# Mutating a minibinder against an Fe-S cluster assembly protein

Our target was a SUF system NifU family Fe-S cluster assembly protein from Bacteria candidate phyla.

Target sequence: MNSIYQEIILEHYKNPHNFGTIKDPTKKTSAANPLCGDEIEIAILFKKNKVEEIKFKGRGCAISQASASILTDFVLGKVKDDLKKLDKDFMIKLLGIELGPNRIKCALLSLEALHKLIV

Starting binder: GLYAKAVSKFMESKVYLQLHNYAKTEKAAKEALRIYGPKDEIVREMAEHLIRLFNERNFAEMDRKLQEYIEELSQ

Predicted starting complex, target first:
Amino acid sequence: MNSIYQEIILEHYKNPHNFGTIKDPTKKTSAANPLCGDEIEIAILFKKNKVEEIKFKGRGCAISQASASILTDFVLGKVKDDLKKLDKDFMIKLLGIELGPNRIKCALLSLEALHKLIV
Amino acid sequence: GLYAKAVSKFMESKVYLQLHNYAKTEKAAKEALRIYGPKDEIVREMAEHLIRLFNERNFAEMDRKLQEYIEELSQ
């Protein structure tokens, strides 16, 4: 695993981007991993079919928190319909790390929450 | 403060543990002990416990305790 990606993960865990809440969001949803207790909540504000504002809150493993921070940075300003195209392979590539089966679930939790928002 | 700095080292250890970078996992826990252990008995005991769990290769429990200690010191 490339050490630069590990440093990026650490930085996003320690200093998460887009952490918080939105006062009047367009939509808000959550996803949880009941096996390990990880929780992610994502709130999003759409304007003109684009992501105007996105925030997340969560608790649990460092991978799920860092993944949410990285994902929310990526989707900010994107067109709503383009978010439907994001999949598992995209998320793994975005993180740039190899994960075992248990940590893959942690990494995908924020994507799961995001997909619920755009149905 | 001292607890915020110790938390930063515990967060570092937790990330590397979850990424299976055991060298950096151990280094961060030992740095927390070396730098902040002499200054605070609670941090010293927490770091010592984490290092014992690491030496026992009890990584599942170490991960759980890292989360617990980070939350406890952040209150």

Every structure and binding effect we will discuss was computed, and none was measured.

## 1. p.Gln18Val

We began in binder helix 1 with p.Gln18Val. The starting design had no reliable placement on the target, so its contacts were unknown. The predicted verdict was reduced binding. The mutant could not be placed either, which left no structural explanation.

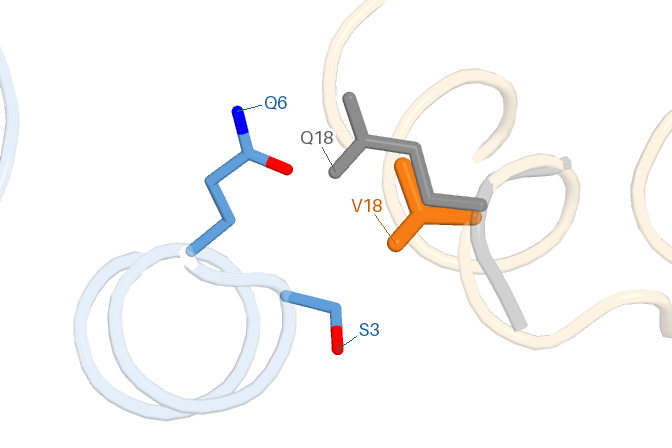
p.Gln18Val, with the old binder overlaid on the new pose, showing the old side chain in gray, the new in orange, and target Ser3 and Gln6 in blue. Dashes in these pictures mark polar contacts in a single prediction; the discussion ignores those that don't recur across predictions.

## 2. p.Lys14Leu

On the same helix, p.Lys14Leu swapped a positive residue with unknown partners for a hydrophobic one. The computed effect was that binding got weaker. The pose remained uncertain, and we kept the starting design.

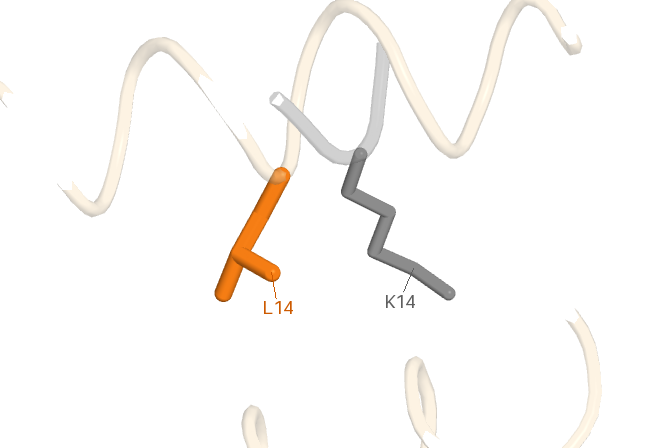
p.Lys14Leu in overlaid binders, with no target residue near enough to draw.

## 3. p.Glu71Ala

Over in binder helix 4, p.Glu71Ala removed an acid whose contacts were also unresolved. According to the prediction, this made the binder worse at holding the target. No dependable complex emerged to tell us why.

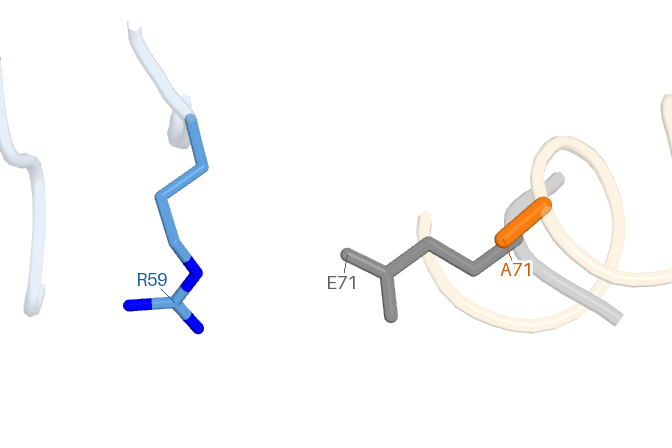
p.Glu71Ala beside target Arg59.

## 4. p.Lys14Met

With p.Lys14Met, the unplaced lysine of binder helix 1 became a flexible, uncharged residue. The modelled verdict was reduced binding. As with leucine, a greasier side chain here did not settle the pose.

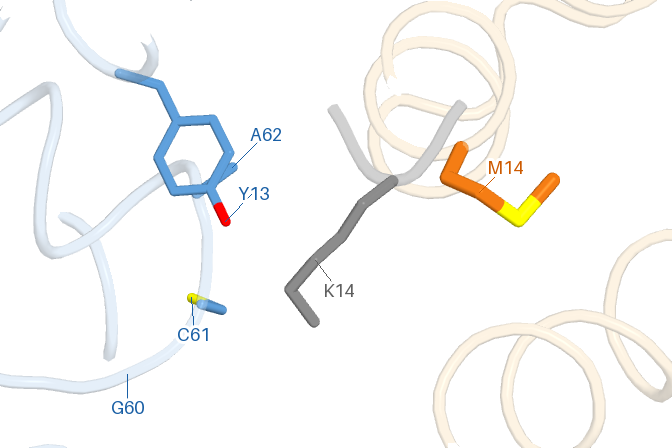
p.Lys14Met with target Tyr13, Gly60, Cys61 and Ala62.

## 5. p.Ile70Ala

Next, p.Ile70Ala trimmed a bulky residue of binder helix 4 that had no established target partner. Binding was expected to get weaker. Such trimming can loosen a protein's own packing, but without a trustworthy pose that was only a guess.

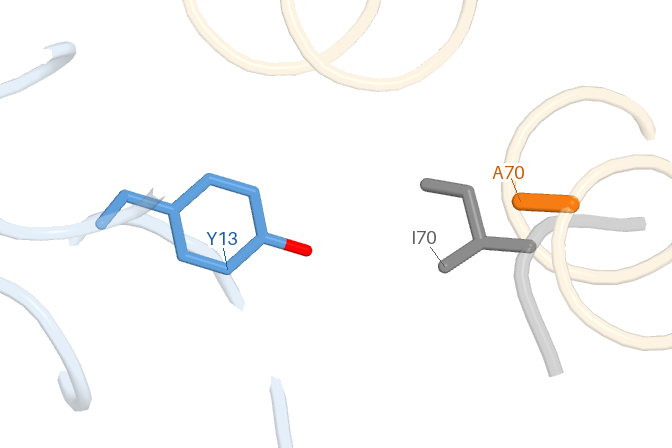
p.Ile70Ala near target Tyr13.

## 6. p.Lys24Leu

In binder helix 2, p.Lys24Leu replaced another lysine whose contacts we could not assign. The prediction made this mutant worse at holding the target. Its placement stayed unclear, and so did the cause.

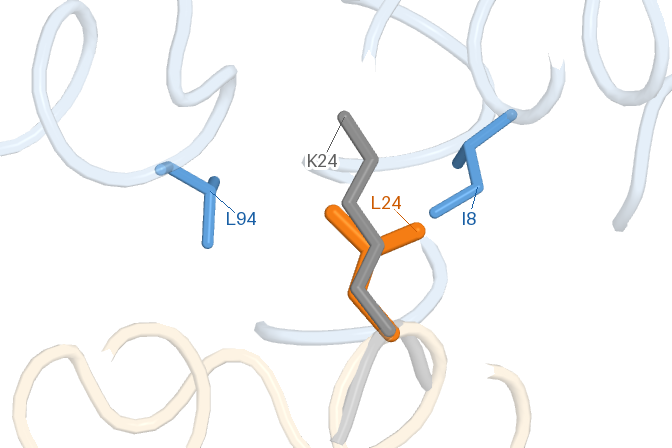
p.Lys24Leu in overlaid binders, with target Ile8 and Leu94.

## 7. p.Glu12Asp + p.Gln18Val

Still on the starting design, p.Glu12Asp + p.Gln18Val shortened an acid and removed an amide in helix 1, neither with known contacts. The computed verdict was reduced binding. Again there was no credible pose to interpret, although valine alone had already fared poorly.

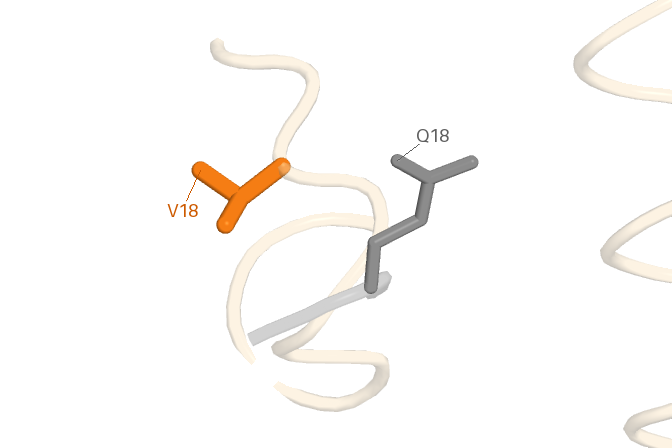
p.Gln18Val in overlaid binders, with no target residue within drawing range.

## 8. p.Gln18Glu

The mutation p.Gln18Glu kept the shape of that unplaced glutamine and gave it a negative charge. The predicted effect was that binding got far stronger, and this mutant became the best design so far.

Now we had an interface to look at. Binder Glu18 rested against target Cys61, Ala62, Ile63 and Arg103, and hydrogen-bonded to the backbone of Ala62 and Ile63. Why might so small a change matter? Those two residues begin a target helix, where exposed backbone NH groups tend to welcome a negative charge. The carboxylate probably anchored the binder there.

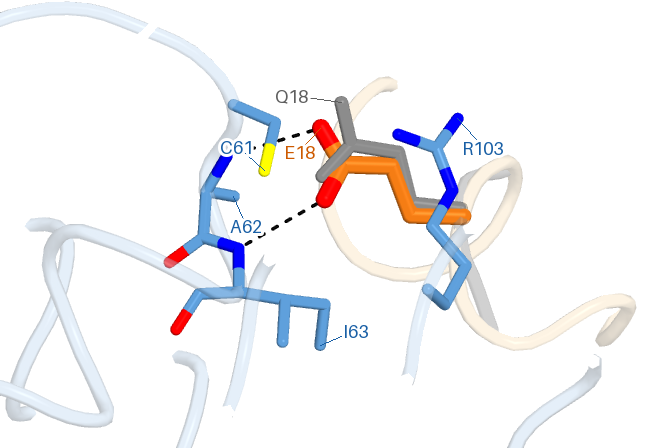
p.Gln18Glu with target Cys61, Ala62, Ile63 and Arg103.

## 9. p.Glu12Asp + p.Ala23Glu

Keeping Glu18, we came to p.Glu12Asp + p.Ala23Glu. Binder Glu12, in helix 1, had leaned on target Leu10, while Ala23, in helix 2, had no lasting target contact. According to the prediction, the pair made the binder better at holding the target. Both joined Glu18 in the best design so far.

Binder Asp12 kept target Leu10 and added a salt bridge to target Lys14, whereas Glu23 stayed unengaged. Nearby, binder Tyr16 traded contact with target Gln6 for a hydrogen bond to target Glu7. The shorter acid plausibly met the lysine better, but the mutations arrived together, so neither could take the credit.

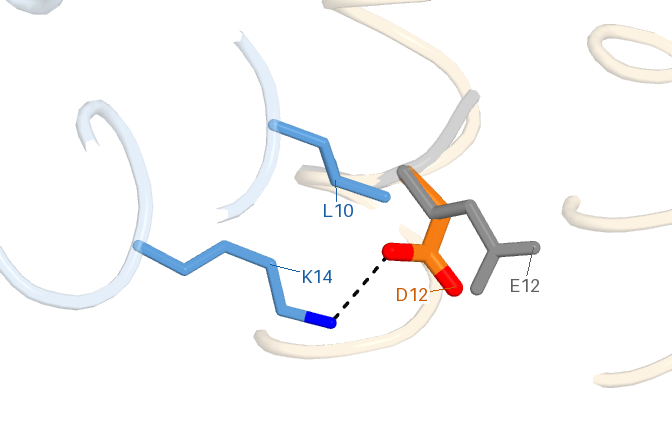
p.Glu12Asp with target Leu10 and Lys14.

## 10. p.Lys14Phe + p.Gln67Met

Then p.Lys14Phe + p.Gln67Met put hydrophobic residues into helices 1 and 4. The binder's own Lys14 had only grazed target Tyr13, Gly60, Cys61 and Ala62, and its Gln67 had brushed target Tyr13, Arg59 and Gly60. The predicted verdict was essentially unchanged binding, and neither mutation was kept.

Binder Phe14 settled against target Tyr13, Cys61 and Ala62, Met67 against target Gly60, and Leu19 against target Ile9. Notice that the extra packing brought no clear benefit.

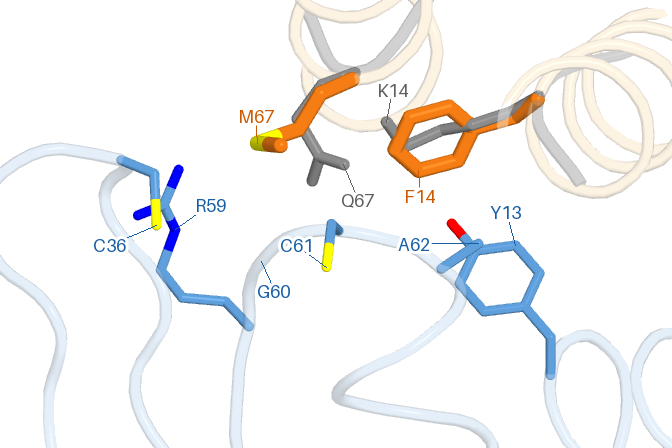
p.Lys14Phe + p.Gln67Met with target Tyr13, Cys36, Arg59, Gly60, Cys61 and Ala62.

## 11. p.Lys14Phe

What about p.Lys14Phe alone, replacing the same lysine at the fringe of target Tyr13? The modelled effect was that binding got far weaker than in the best design so far. The binder no longer had a reliable pose. Met67 had apparently offset a cost of the phenylalanine, though the contacts did not reveal how.

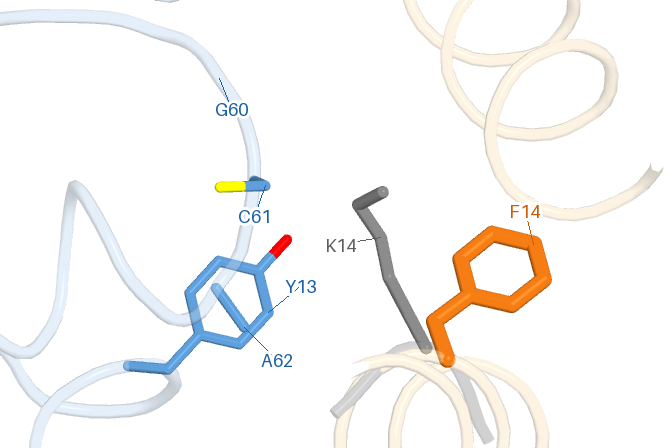
p.Lys14Phe with target Tyr13, Gly60, Cys61 and Ala62.

## 12. p.Glu18Gln

The mutation p.Glu18Gln restored the original amide. In the best design so far, binder Glu18 had its packing and backbone hydrogen bonds around target Ala62 and Ile63, plus a salt bridge to target Arg103. According to the prediction, the reversal made the binder far worse at holding the target.

Gln18 still touched target Cys61, Ala62 and Arg103 and bonded to the Ala62 backbone, but it lost Ile63 and the salt bridge. Since the two side chains are nearly the same size, this pointed to the charged group as what the site preferred.

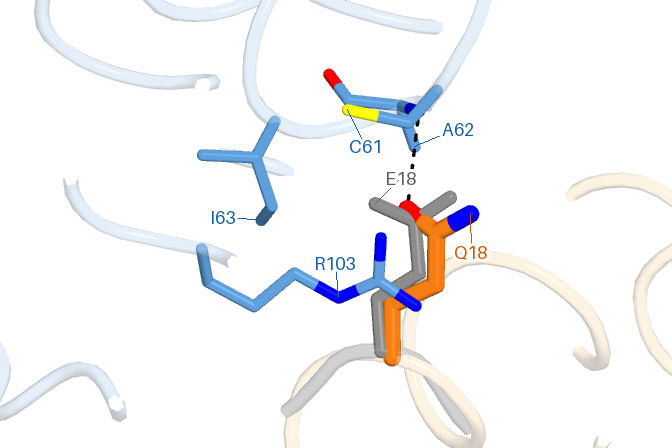
p.Glu18Gln with target Cys61, Ala62, Ile63 and Arg103.

## 13. p.Asp12Arg

With p.Asp12Arg, the charge flipped on the helix 1 residue that had touched target Leu10 and paired with target Lys14. The computed verdict was greatly reduced binding.

Binder Arg12 kept Leu10 and bridged to target Glu7 instead, while binder Tyr16 lost its packing against Leu10. The new salt bridge apparently could not make up for losing the old one, disturbing the tyrosine and bringing a positive charge near the target's lysine.

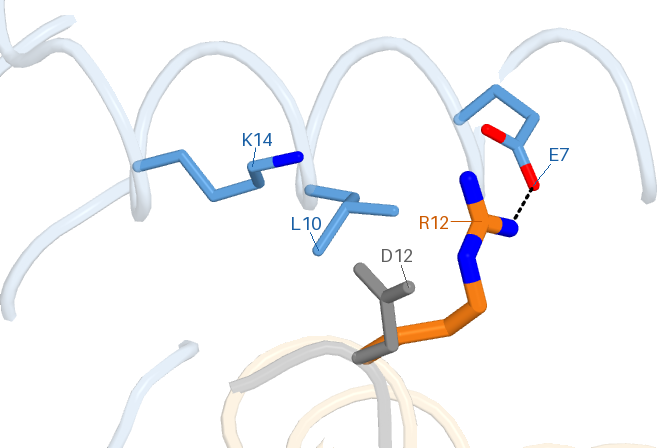
p.Asp12Arg with target Glu7, Leu10 and Lys14.

## 14. p.Lys14Leu + p.Glu31Lys

In p.Lys14Leu + p.Glu31Lys, the binder lysine that skimmed target Tyr13 and Gly60 through Ala62 changed along with a helix 2 acid that had no persistent target partner. Binding was expected to get much weaker.

Neither new residue held on to the target. Binder Tyr16, Leu19 and Lys24 gained contacts with target Glu7, Ile9 and Ser3, respectively. However, binder Met11 left target Lys14, and binder Asp63 and Glu71 lost their salt bridges to target Arg103 and Arg59. Those losses may have outweighed the gains, but we could not assign them to either mutation.

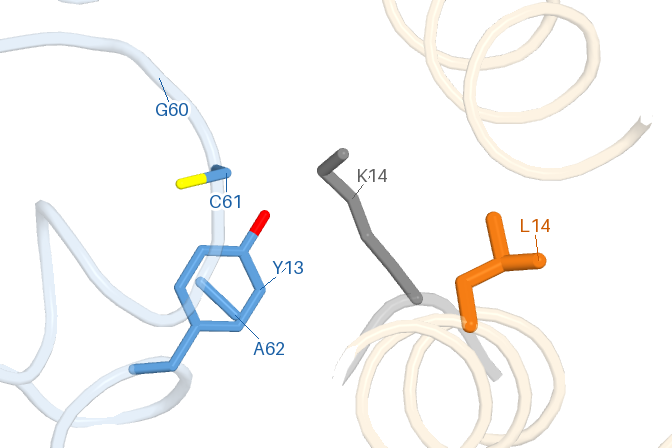
p.Lys14Leu with target Tyr13, Gly60, Cys61 and Ala62.

## 15. p.Asp12Val + p.Glu18Lys

The pair p.Asp12Val + p.Glu18Lys replaced the helix 1 acids that had bridged to target Lys14 and Arg103. The prediction made this mutant far worse at holding the target, and its placement became uncertain. Valine cannot form a salt bridge, and lysine would face backbone NH groups and an arginine, so both mutations may have contributed.

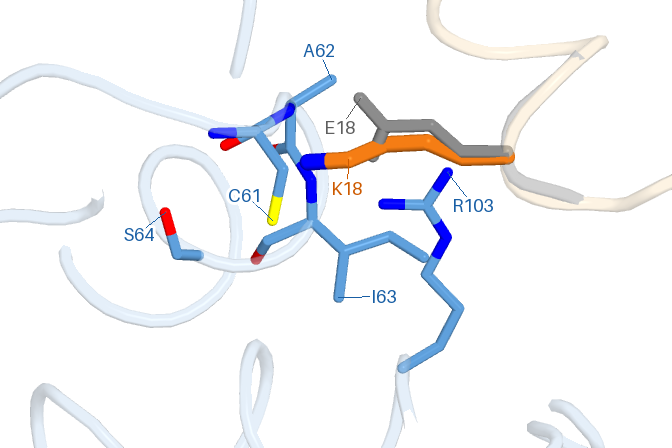
p.Glu18Lys overlaid on the earlier pose, with target Cys61, Ala62, Ile63, Ser64 and Arg103.

## 16. p.Met11Lys + p.Glu18Gln

Also in helix 1 came p.Met11Lys + p.Glu18Gln. Binder Met11 had lain against target Tyr13 and Lys14, and Glu18 had engaged target Cys61 through Ile63 and Arg103. The modelled verdict was sharply reduced binding.

Lys11 kept the methionine's neighbours, and Gln18 retained the backbone hydrogen bonds. Gone were the Arg103 salt bridge, the packing against Ile63 and the bond from binder Tyr16 to target Glu7. This again suggested that neutral hydrogen bonds were not enough, though the lysine's share remained unclear.

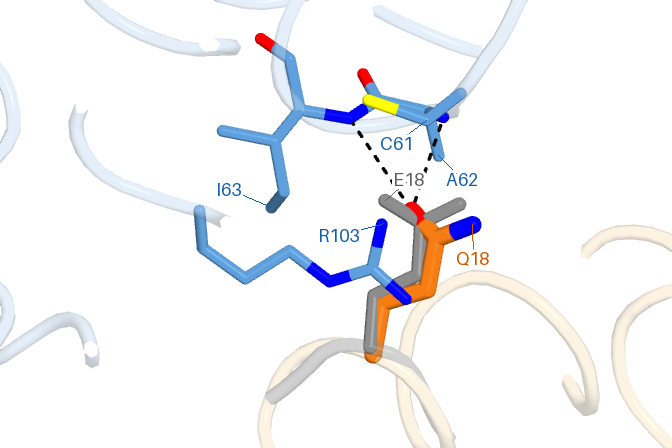
p.Glu18Gln in the double mutant, with target Cys61, Ala62, Ile63 and Arg103.

## 17. p.Asp12Asn + p.Lys14Gln

Next, p.Asp12Asn + p.Lys14Gln put neutral amides in place of the binder acid paired with target Lys14 and the binder lysine lightly touching target Tyr13. The predicted effect was that binding got far weaker.

Binder Asn12 kept target Leu10 and hydrogen-bonded to target Lys14. Binder Gln14 bonded to target Tyr13 and nestled against it and Ala62. But the pose shifted, and binder Glu18 lost its bridge to target Arg103. Exchanging salt bridges for hydrogen bonds was probably a poor trade.

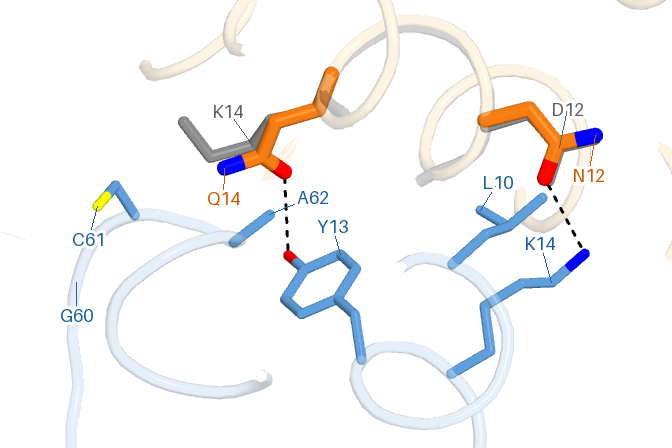
p.Asp12Asn + p.Lys14Gln with target Leu10, Tyr13, Lys14, Gly60, Cys61 and Ala62.

## 18. p.Ala4Lys

Early in binder helix 1, p.Ala4Lys replaced an alanine with no sustained target contact. According to the prediction, the binder became about as good at holding the target as before, and the mutation was not kept. The lysine found no partner either, which probably explained the indifference.

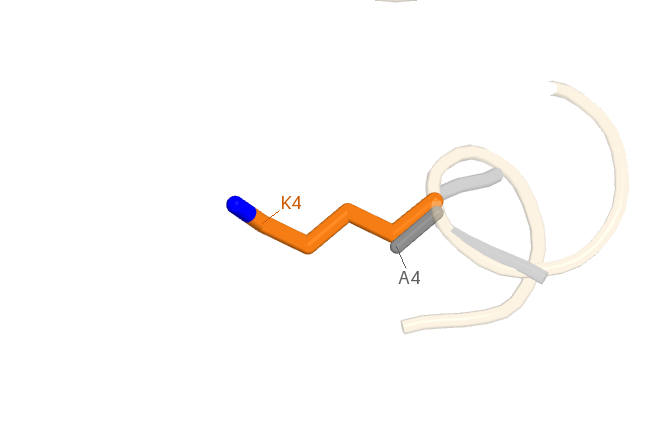
p.Ala4Lys, with no target residue close enough to show.

## 19. p.Asp12Leu + p.Tyr16Leu

With p.Asp12Leu + p.Tyr16Leu, leucines replaced two helix 1 residues that had touched target Leu10. Asp12 had also paired with target Lys14, and Tyr16 had hydrogen-bonded to target Glu7. The computed verdict was greatly reduced binding, and no dependable pose remained. Leucine can supply neither polar interaction, so hydrophobicity alone seemed insufficient here, although the two effects could not be separated.

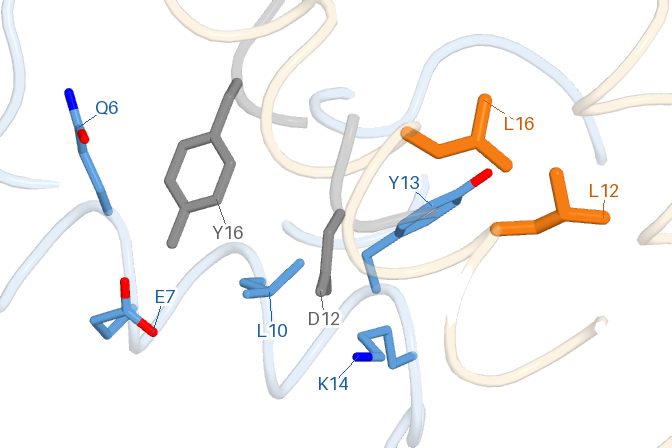
p.Asp12Leu + p.Tyr16Leu overlaid on the earlier pose, with target Gln6, Glu7, Leu10, Tyr13 and Lys14.

## What the predictions favored

The best design overall was mutant 9, carrying p.Glu12Asp + p.Gln18Glu + p.Ala23Glu. It had a confidently modelled interface and was predicted to bind far better than the start.

Final binder: GLYAKAVSKFMDSKVYLELHNYEKTEKAAKEALRIYGPKDEIVREMAEHLIRLFNERNFAEMDRKLQEYIEELSQ

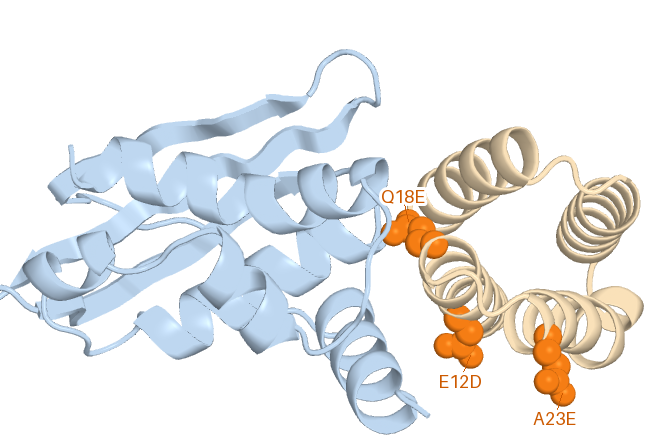
The whole final complex, with the target in pale blue, the binder in pale orange and the side chains changed from the start as orange spheres.

So what did this target want? Above all, the predictions favored glutamate at binder position 18, facing the backbone of target Ala62 and Ile63 and the charge of Arg103. They also favored a short acid at position 12, beside target Leu10 and Lys14, although its gain was never separated from that of Glu23.

Helix 1 carried most of the interface. Hydrophobic Met11 and Val15 together covered target Leu10, Tyr13 and Lys14, and Leu19 met target Gln6, Ile63 and Ile97. Binder Ser8, Tyr16 and the loop residue Asn21 hydrogen-bonded to target Lys14, Glu7 and Gln6, respectively. From helix 4, the acids Asp63 and Glu71 paired with target Arg103 and Arg59. Most of these supporting positions were never tested alone.

The predictions argued against neutral or positive residues at binder positions 12 and 18. They also favored leaving binder Lys14 in place, since no mutant that replaced it improved, however light its contacts looked. Extra packing alone did not help. The favored binder had a hydrophobic helix face, with acids placed to meet the target's positive side chains and the start of its helix.